Q: What are the target and the starting binder?

A: The target is the cell shape determination protein CcmA from Spirochaetota, possibly a single domain of it: MANLLENYYNNKKIKTILGKNTNFNGDLSFRDSLKINGTYIGNINATGLLVIGENATVQANIKAKSIVIYGTVKGDINAEERVEMLPICKVQGNVKAKKIKISDGVVFNGRCEIIKGQ

The starting design is a 69-residue minibinder: MKKFRIRFKEELPPGKYILRIDDKVIPISPTQPVDEDIEVEAEVIDDLNFLNEDGTPPKDPVPAKLIIE

Structure prediction before any mutation:
């Protein structure tokens, strides 16, 4: 069950992957899906699915439709729909979404805000 | 095949730089125009780095925009 959102993206292939040796500082924009396995610093503004891989370190304010986090995020996270924090991930900052799932072993330091999207 | 576009938001400080994308090394001039995209076609990029010519990270980060559409 910890991989429900990951199972979702497996049915719709992740279109773009930034690998573990990526180290980039700047603004990121994408429409579909993206997996980040490396280091990214800046702002992320997207309308699709963002996956933060197990070895990834992202220091960013993030906007996306949904966000799945295996790795480390520092910054504020605003998802239109869902945020899933998977085991052992580390999140520092505020998280806003319609649904937020926090698995066992997550280190989360910040506030959660559930958006009422009735 | 996807196009990754990279746009620098500021003029580069004096020096010689490279953009390393997997095995490809693209030399970047300090006169690189702001708003001119550097396009790369790939399905997966494992290694994306902006570096000094000698392969070390720049002392100060150079803000850029990475666009994937």
């Amino acid at each position: 069950m910890a991989n429900l959102l990951e199972n979702y993206y497996n049915n719709k292939k992740i279109k773009t992957i930034l690998g573990k040796n990526t180290n980039f500082n700047g603004d990121l924009s994408f429409r579909d899906s993206l997996k980040i396995n490396g280091t990214y610093i800046g702002n992320i503004n997207a309308t699709g699915l963002l996956v933060i891989g197990e070895n990834a370190t992202v220091q960013a304010n993030i906007k996306a439709k949904s966000i799945v986090i295996y790795g480390t995020v520092k910054g504020d996270i605003n998802a239109e729909e869902r945020v899933e924090m998977l085991p052992i991930c580390k999140v520092q900052g505020n998280v806003k979404a319609k649904k937020i799932k926090i698995s066992d072993g997550v280190v989360f330091n910040g506030r959660c805000e559930i958006i009422k999207g009735q | 095949m996807k196009k990754f576009r990279i746009r620098f938001k500021e003029e580069l400080p004096p020096g010689k730089y490279i953009l390393r994308i997997d095995d490809k090394v693209i030399p970047i001039s300090p006169t690189q125009p702001v708003d001119e995209d550097i396009e790369v076609e790939a399905e997966v990029i494992d290694d994306l780095n902006f570096l000094n010519e000698d392969g070390t990270p720049p002392k100060d980060p150079v803000p850029a925009k990475l666009i994937i559409e």

Q: Where do they meet?

A: The site runs along the target from Lys15 to Leu34. Its strands carry the hydrophobic Ile17, Leu18, Phe24, Leu28 and Leu34, with a loop from Gly19 to Asn21. The binder pairs backbone to backbone with this stretch through a loop and its fifth and sixth strands. All structures and binding effects here are computed predictions, not measurements.

Q: What does L66K do, in the binder's sixth strand?

A: It brings a large predicted loss. Leu66 rests against the target's Phe24 and Leu28 while its backbone bonds to Asp27 and Ser29. With lysine, no reliable binding arrangement emerges, probably because a charge suits that greasy patch poorly.

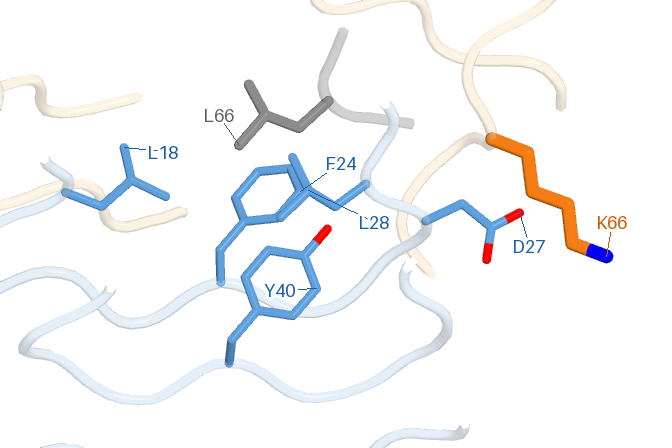
L66K overlaid on the parent's pose near target Phe24 and Leu28, with the old side chain gray, the new one orange and target residues blue. The close-ups each come from a single predicted structure, whose polar contacts are dashed; some don't hold up in repeat predictions, and the text doesn't count them.

Q: And I68Y, further along that strand?

A: Predicted affinity falls. Ile68 nestles among the target's Thr16, Leu28 and Leu34, and its backbone pairs with Ser29. The tyrosine design cannot be placed with confidence; its ring may be too bulky.

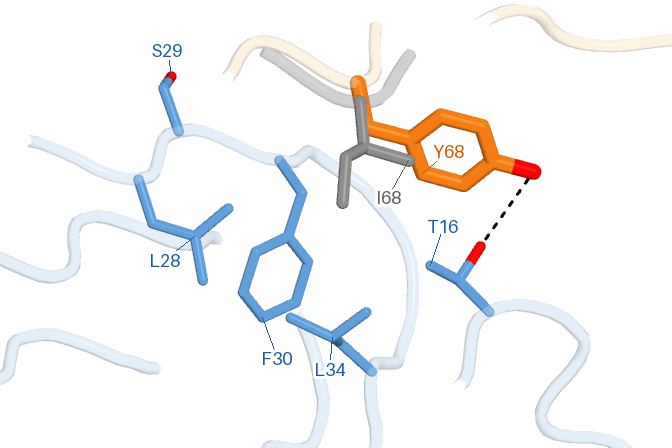
I68Y beside target Thr16, Leu28 and Leu34.

Q: What about L48S, in the fifth strand?

A: The predicted loss is large. Leu48 covers the target's Thr22 and Phe24 and hydrogen-bonds through its backbone to Thr22 and Asn23. Serine leaves the binding mode uncertain, plausibly because it offers so little hydrophobic surface.

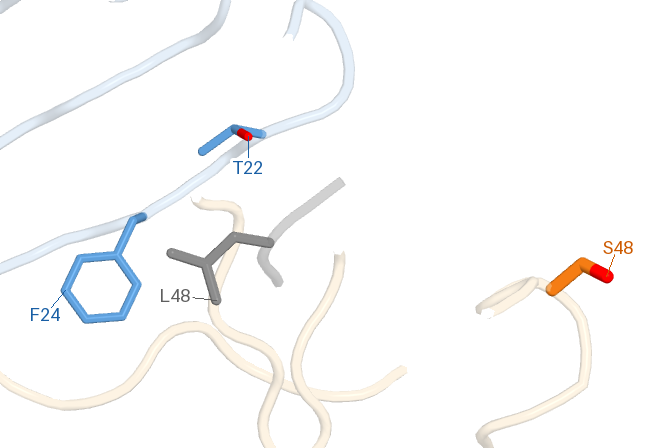
L48S superimposed on the parent's pose, with target Thr22 and Phe24.

Q: How does the loop mutation P61Q fare?

A: Predicted affinity is about unchanged, and the parent sequence stays. Glutamine touches the target's Asn25 just as proline does, so that contact seems not to need the ring.

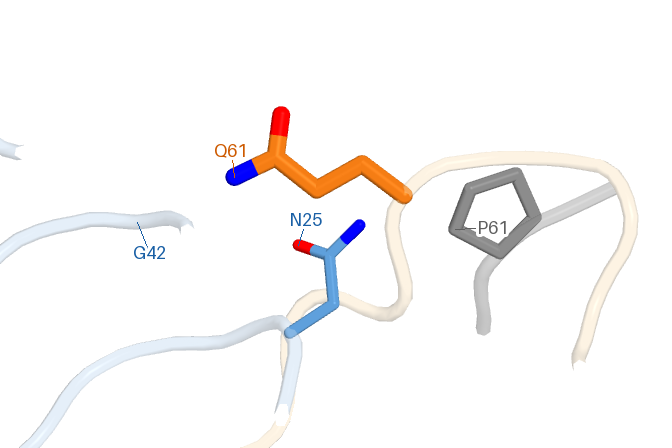
P61Q next to target Asn25 and Gly42.

Q: What happens with L48H?

A: Predicted affinity falls sharply, and the complex is no longer well defined. Histidine is much larger than serine, yet also fails to replace leucine beside the target's Thr22 and Phe24. This suggests that nonpolar character matters here as well as size.

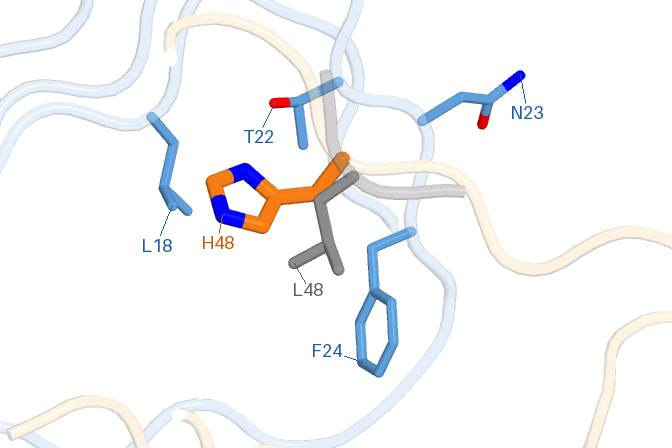
L48H overlaid on the parent's pose near target Thr22 and Phe24.

Q: And F50Q, also in the fifth strand?

A: A large predicted loss follows, with no dependable placement on the target. Phe50 only grazes the target's Asn23, so its contacts do not explain this. It may support the binder's own fold.

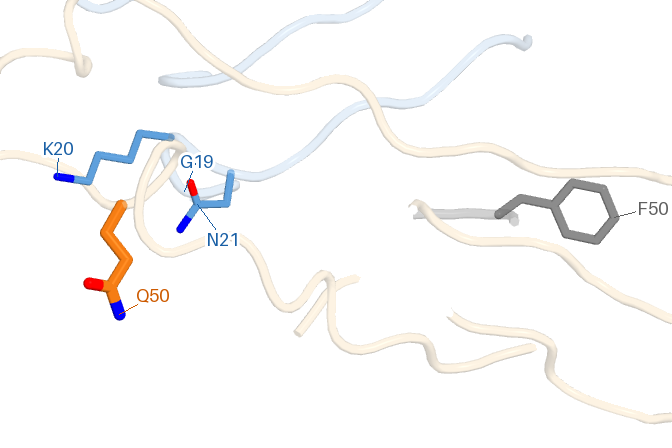
F50Q placed on the parent's pose, with target Gly19, Lys20 and Asn21.

Q: What does K2N do, in the first strand?

A: It is roughly neutral for predicted affinity and is not kept. Lys2 hydrogen-bonds to the target's Thr16 and the backbone of Lys15. Asparagine gives up the first bond, retains the second and leans on Lys15, while the binder's Asp46 gains contact with target Asn21. These changes may balance out.

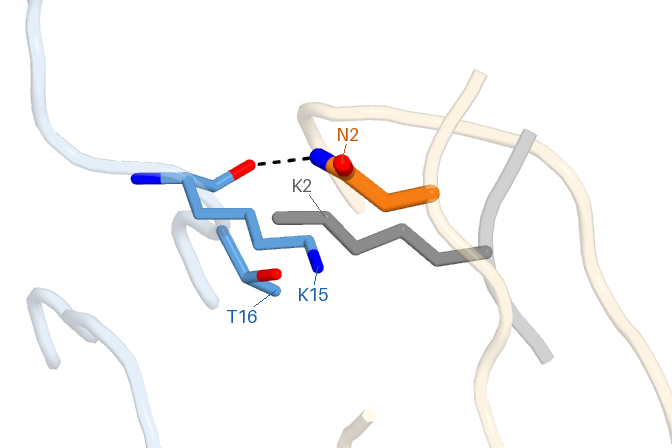
K2N beside target Lys15 and Thr16.

Q: What about D47G, in the loop before the fifth strand?

A: Predicted affinity rises, and this design becomes the parent sequence. Asp47 lies against the target's Asn21, whereas glycine only brushes Asn21 and Thr22. The binder's neighboring Asp46 now presses on Asn21, but it does so with K2N too, without benefit. Glycine's flexibility may help the loop settle.

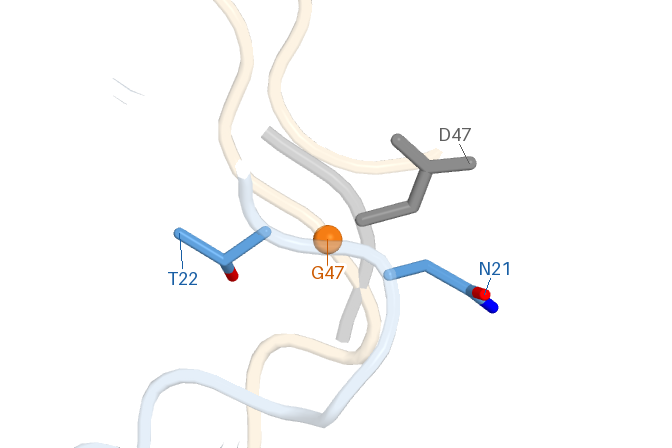
D47G near target Asn21 and Thr22.

Q: How does L66T compare?

A: It gives a predicted loss. Threonine preserves the backbone bonds to the target's Asp27 and Ser29 and still touches Leu28, but no longer reaches Phe24. Strand pairing alone apparently cannot make up for a shorter, more polar side chain.

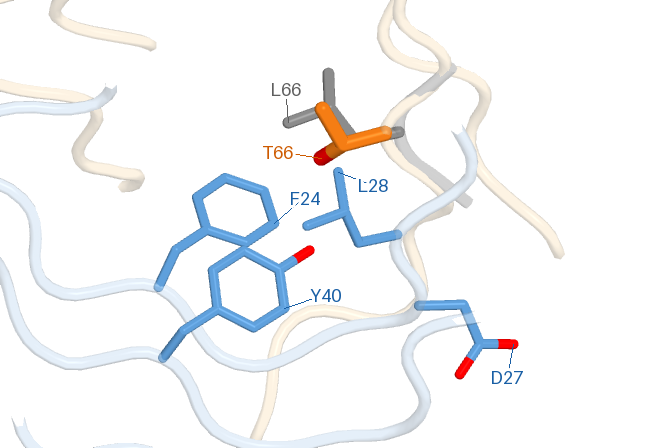
L66T with target Phe24, Asp27 and Leu28.

Q: And L66H?

A: Predicted affinity falls steeply, leaving no trustworthy arrangement of the pair. Like lysine and threonine, histidine brings polar atoms to where leucine meets the target's Phe24 and Leu28, the likely shared drawback.

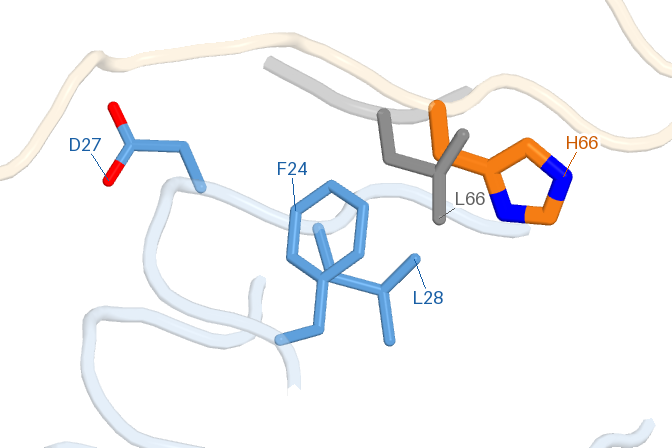
L66H among target Phe24, Asp27 and Leu28.

Q: What comes of N49H, in the fifth strand?

A: The result is a predicted loss. Asn49 hydrogen-bonds to the target's backbone at both Asn21 and Asn23. Histidine keeps the Asn21 bond but merely rests against Asn23, so the compact amide seems better shaped to bridge them.

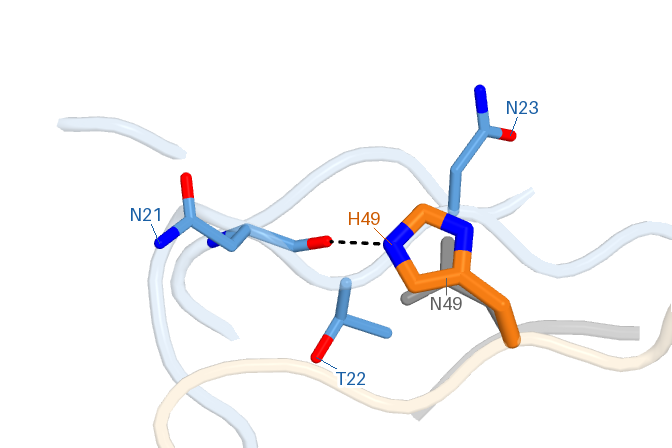
N49H alongside target Asn21, Thr22 and Asn23.

Q: What does the loop mutation V44S do?

A: It yields a predicted gain and joins D47G in the parent sequence. Valine simply lies against the target's Ile17; serine keeps that contact and adds a hydrogen bond to Ile17's backbone. The binder's Asp46 also pairs with target Gly19, and its Lys2 trades the Lys15 bond for a salt bridge to target Asp32. Binder Ile45 and Pro61 lose contacts, but the new polar links seem to outweigh that.

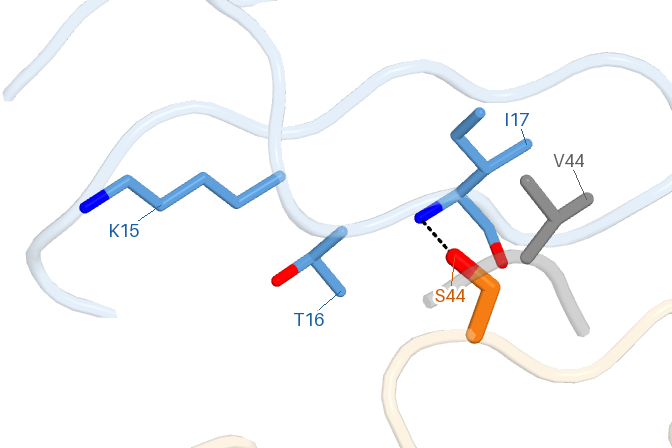
V44S with target Lys15, Thr16 and Ile17.

Q: And E43A, next door?

A: Predicted affinity falls a long way, although both residues only skim the target's Lys15, Thr16 and Ile17. The effect looks indirect. The binder's Lys2 loses its salt bridge to Asp32 and sits near the like-charged Lys15, and the bonds from binder Ser44 to Ile17 and binder Asp46 to Gly19 disappear. Glutamate may organize this region by offsetting nearby positive charge.

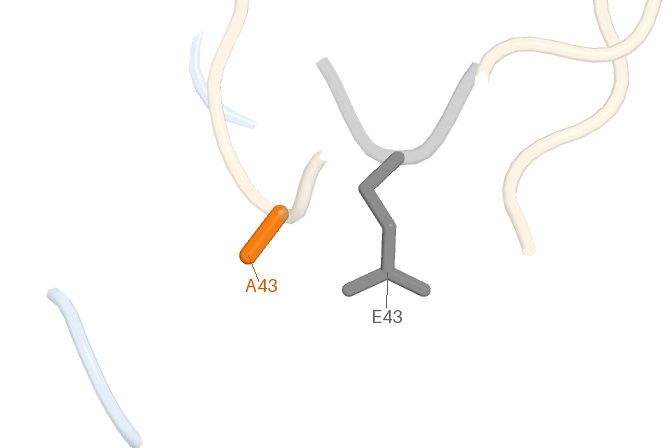
E43A, with no target residue near enough to draw.

Q: What about I68A?

A: There is a large predicted loss, and the binder's placement becomes uncertain. Alanine is probably too short to reach the target's Leu28 and Leu34 as isoleucine does. Together with tyrosine, it points to a need for a medium-sized aliphatic side chain.

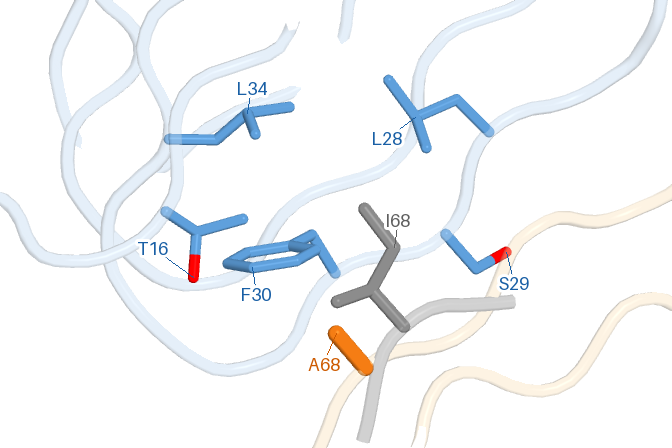
I68A near target Leu28, Phe30 and Leu34.

Q: How does A64M fare, in the sixth strand?

A: Predicted affinity rises, and the mutation enters the parent sequence. Alanine touches the target's Phe24 and pairs with the backbone of Asp27. Methionine does both and adds backbone pairing with Asn25. The binder's Leu48 leaves Phe24 as its Leu66 regains contact there, and binder Asn49 adds a bond to target Asn23, among other shifts. The longer, flexible side chain may cover Phe24 more fully.

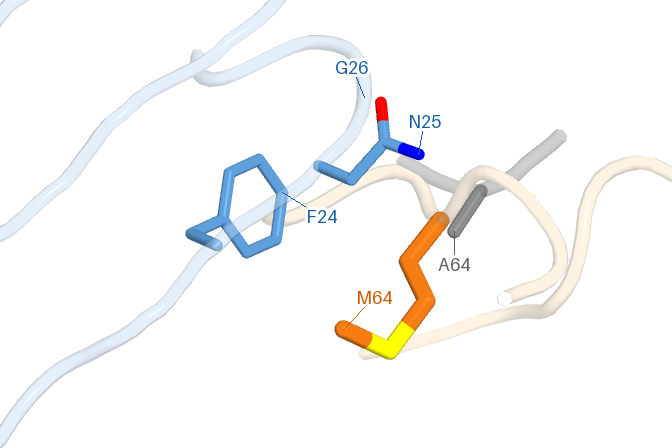
A64M beside target Phe24, Asn25 and Gly26.

Q: And F4Q, in the first strand?

A: Predicted affinity falls heavily, with no convincing binding mode. Phe4 lies against the target's Leu18, and a polar amide is probably a poor substitute for that hydrophobic ring.

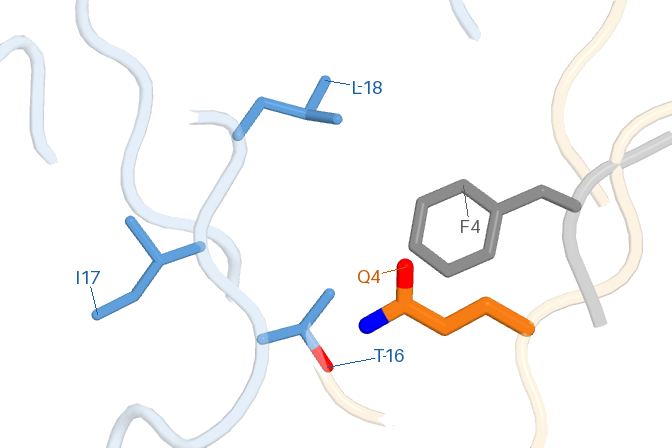
F4Q overlaid on the parent's pose, with target Thr16, Ile17 and Leu18.

Q: Which design is best overall?

A: The one carrying V44S, D47G and A64M, which shows a large predicted gain over the start and a confidently modelled interface: MKKFRIRFKEELPPGKYILRIDDKVIPISPTQPVDEDIEVEAESIDGLNFLNEDGTPPKDPVPMKLIIE

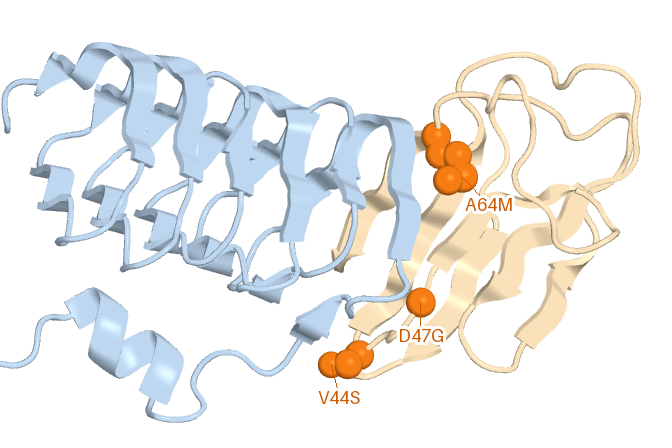
The final complex, with the target pale blue, the binder pale orange and side chains that differ from the start as orange spheres.

Q: What does this target want from a binder?

A: The predictions favor extended backbone pairing, from binder positions 45, 46 and 48 to the target's Ile17–Asn23 stretch, and from 64, 66 and 68 to its Asn25, Asp27 and Ser29. They also favor hydrophobic cover: binder Phe4 on Leu18, Met64 and Leu66 on Phe24, and Leu66 and Ile68 on Leu28, with Ile68 also reaching Leu34.

Small polar side chains are preferred where the target's backbone is accessible, as with binder Ser44 and Asn49, and glycine suits position 47. Binder Glu43 and Phe50 appear important despite little direct contact, while positions 2 and 61 tolerate the amides tried. The predictions argue against polar replacements at binder positions 4, 48, 50 and 66, removing the acid at 43, histidine at 49, and a much smaller or bulkier residue at 68.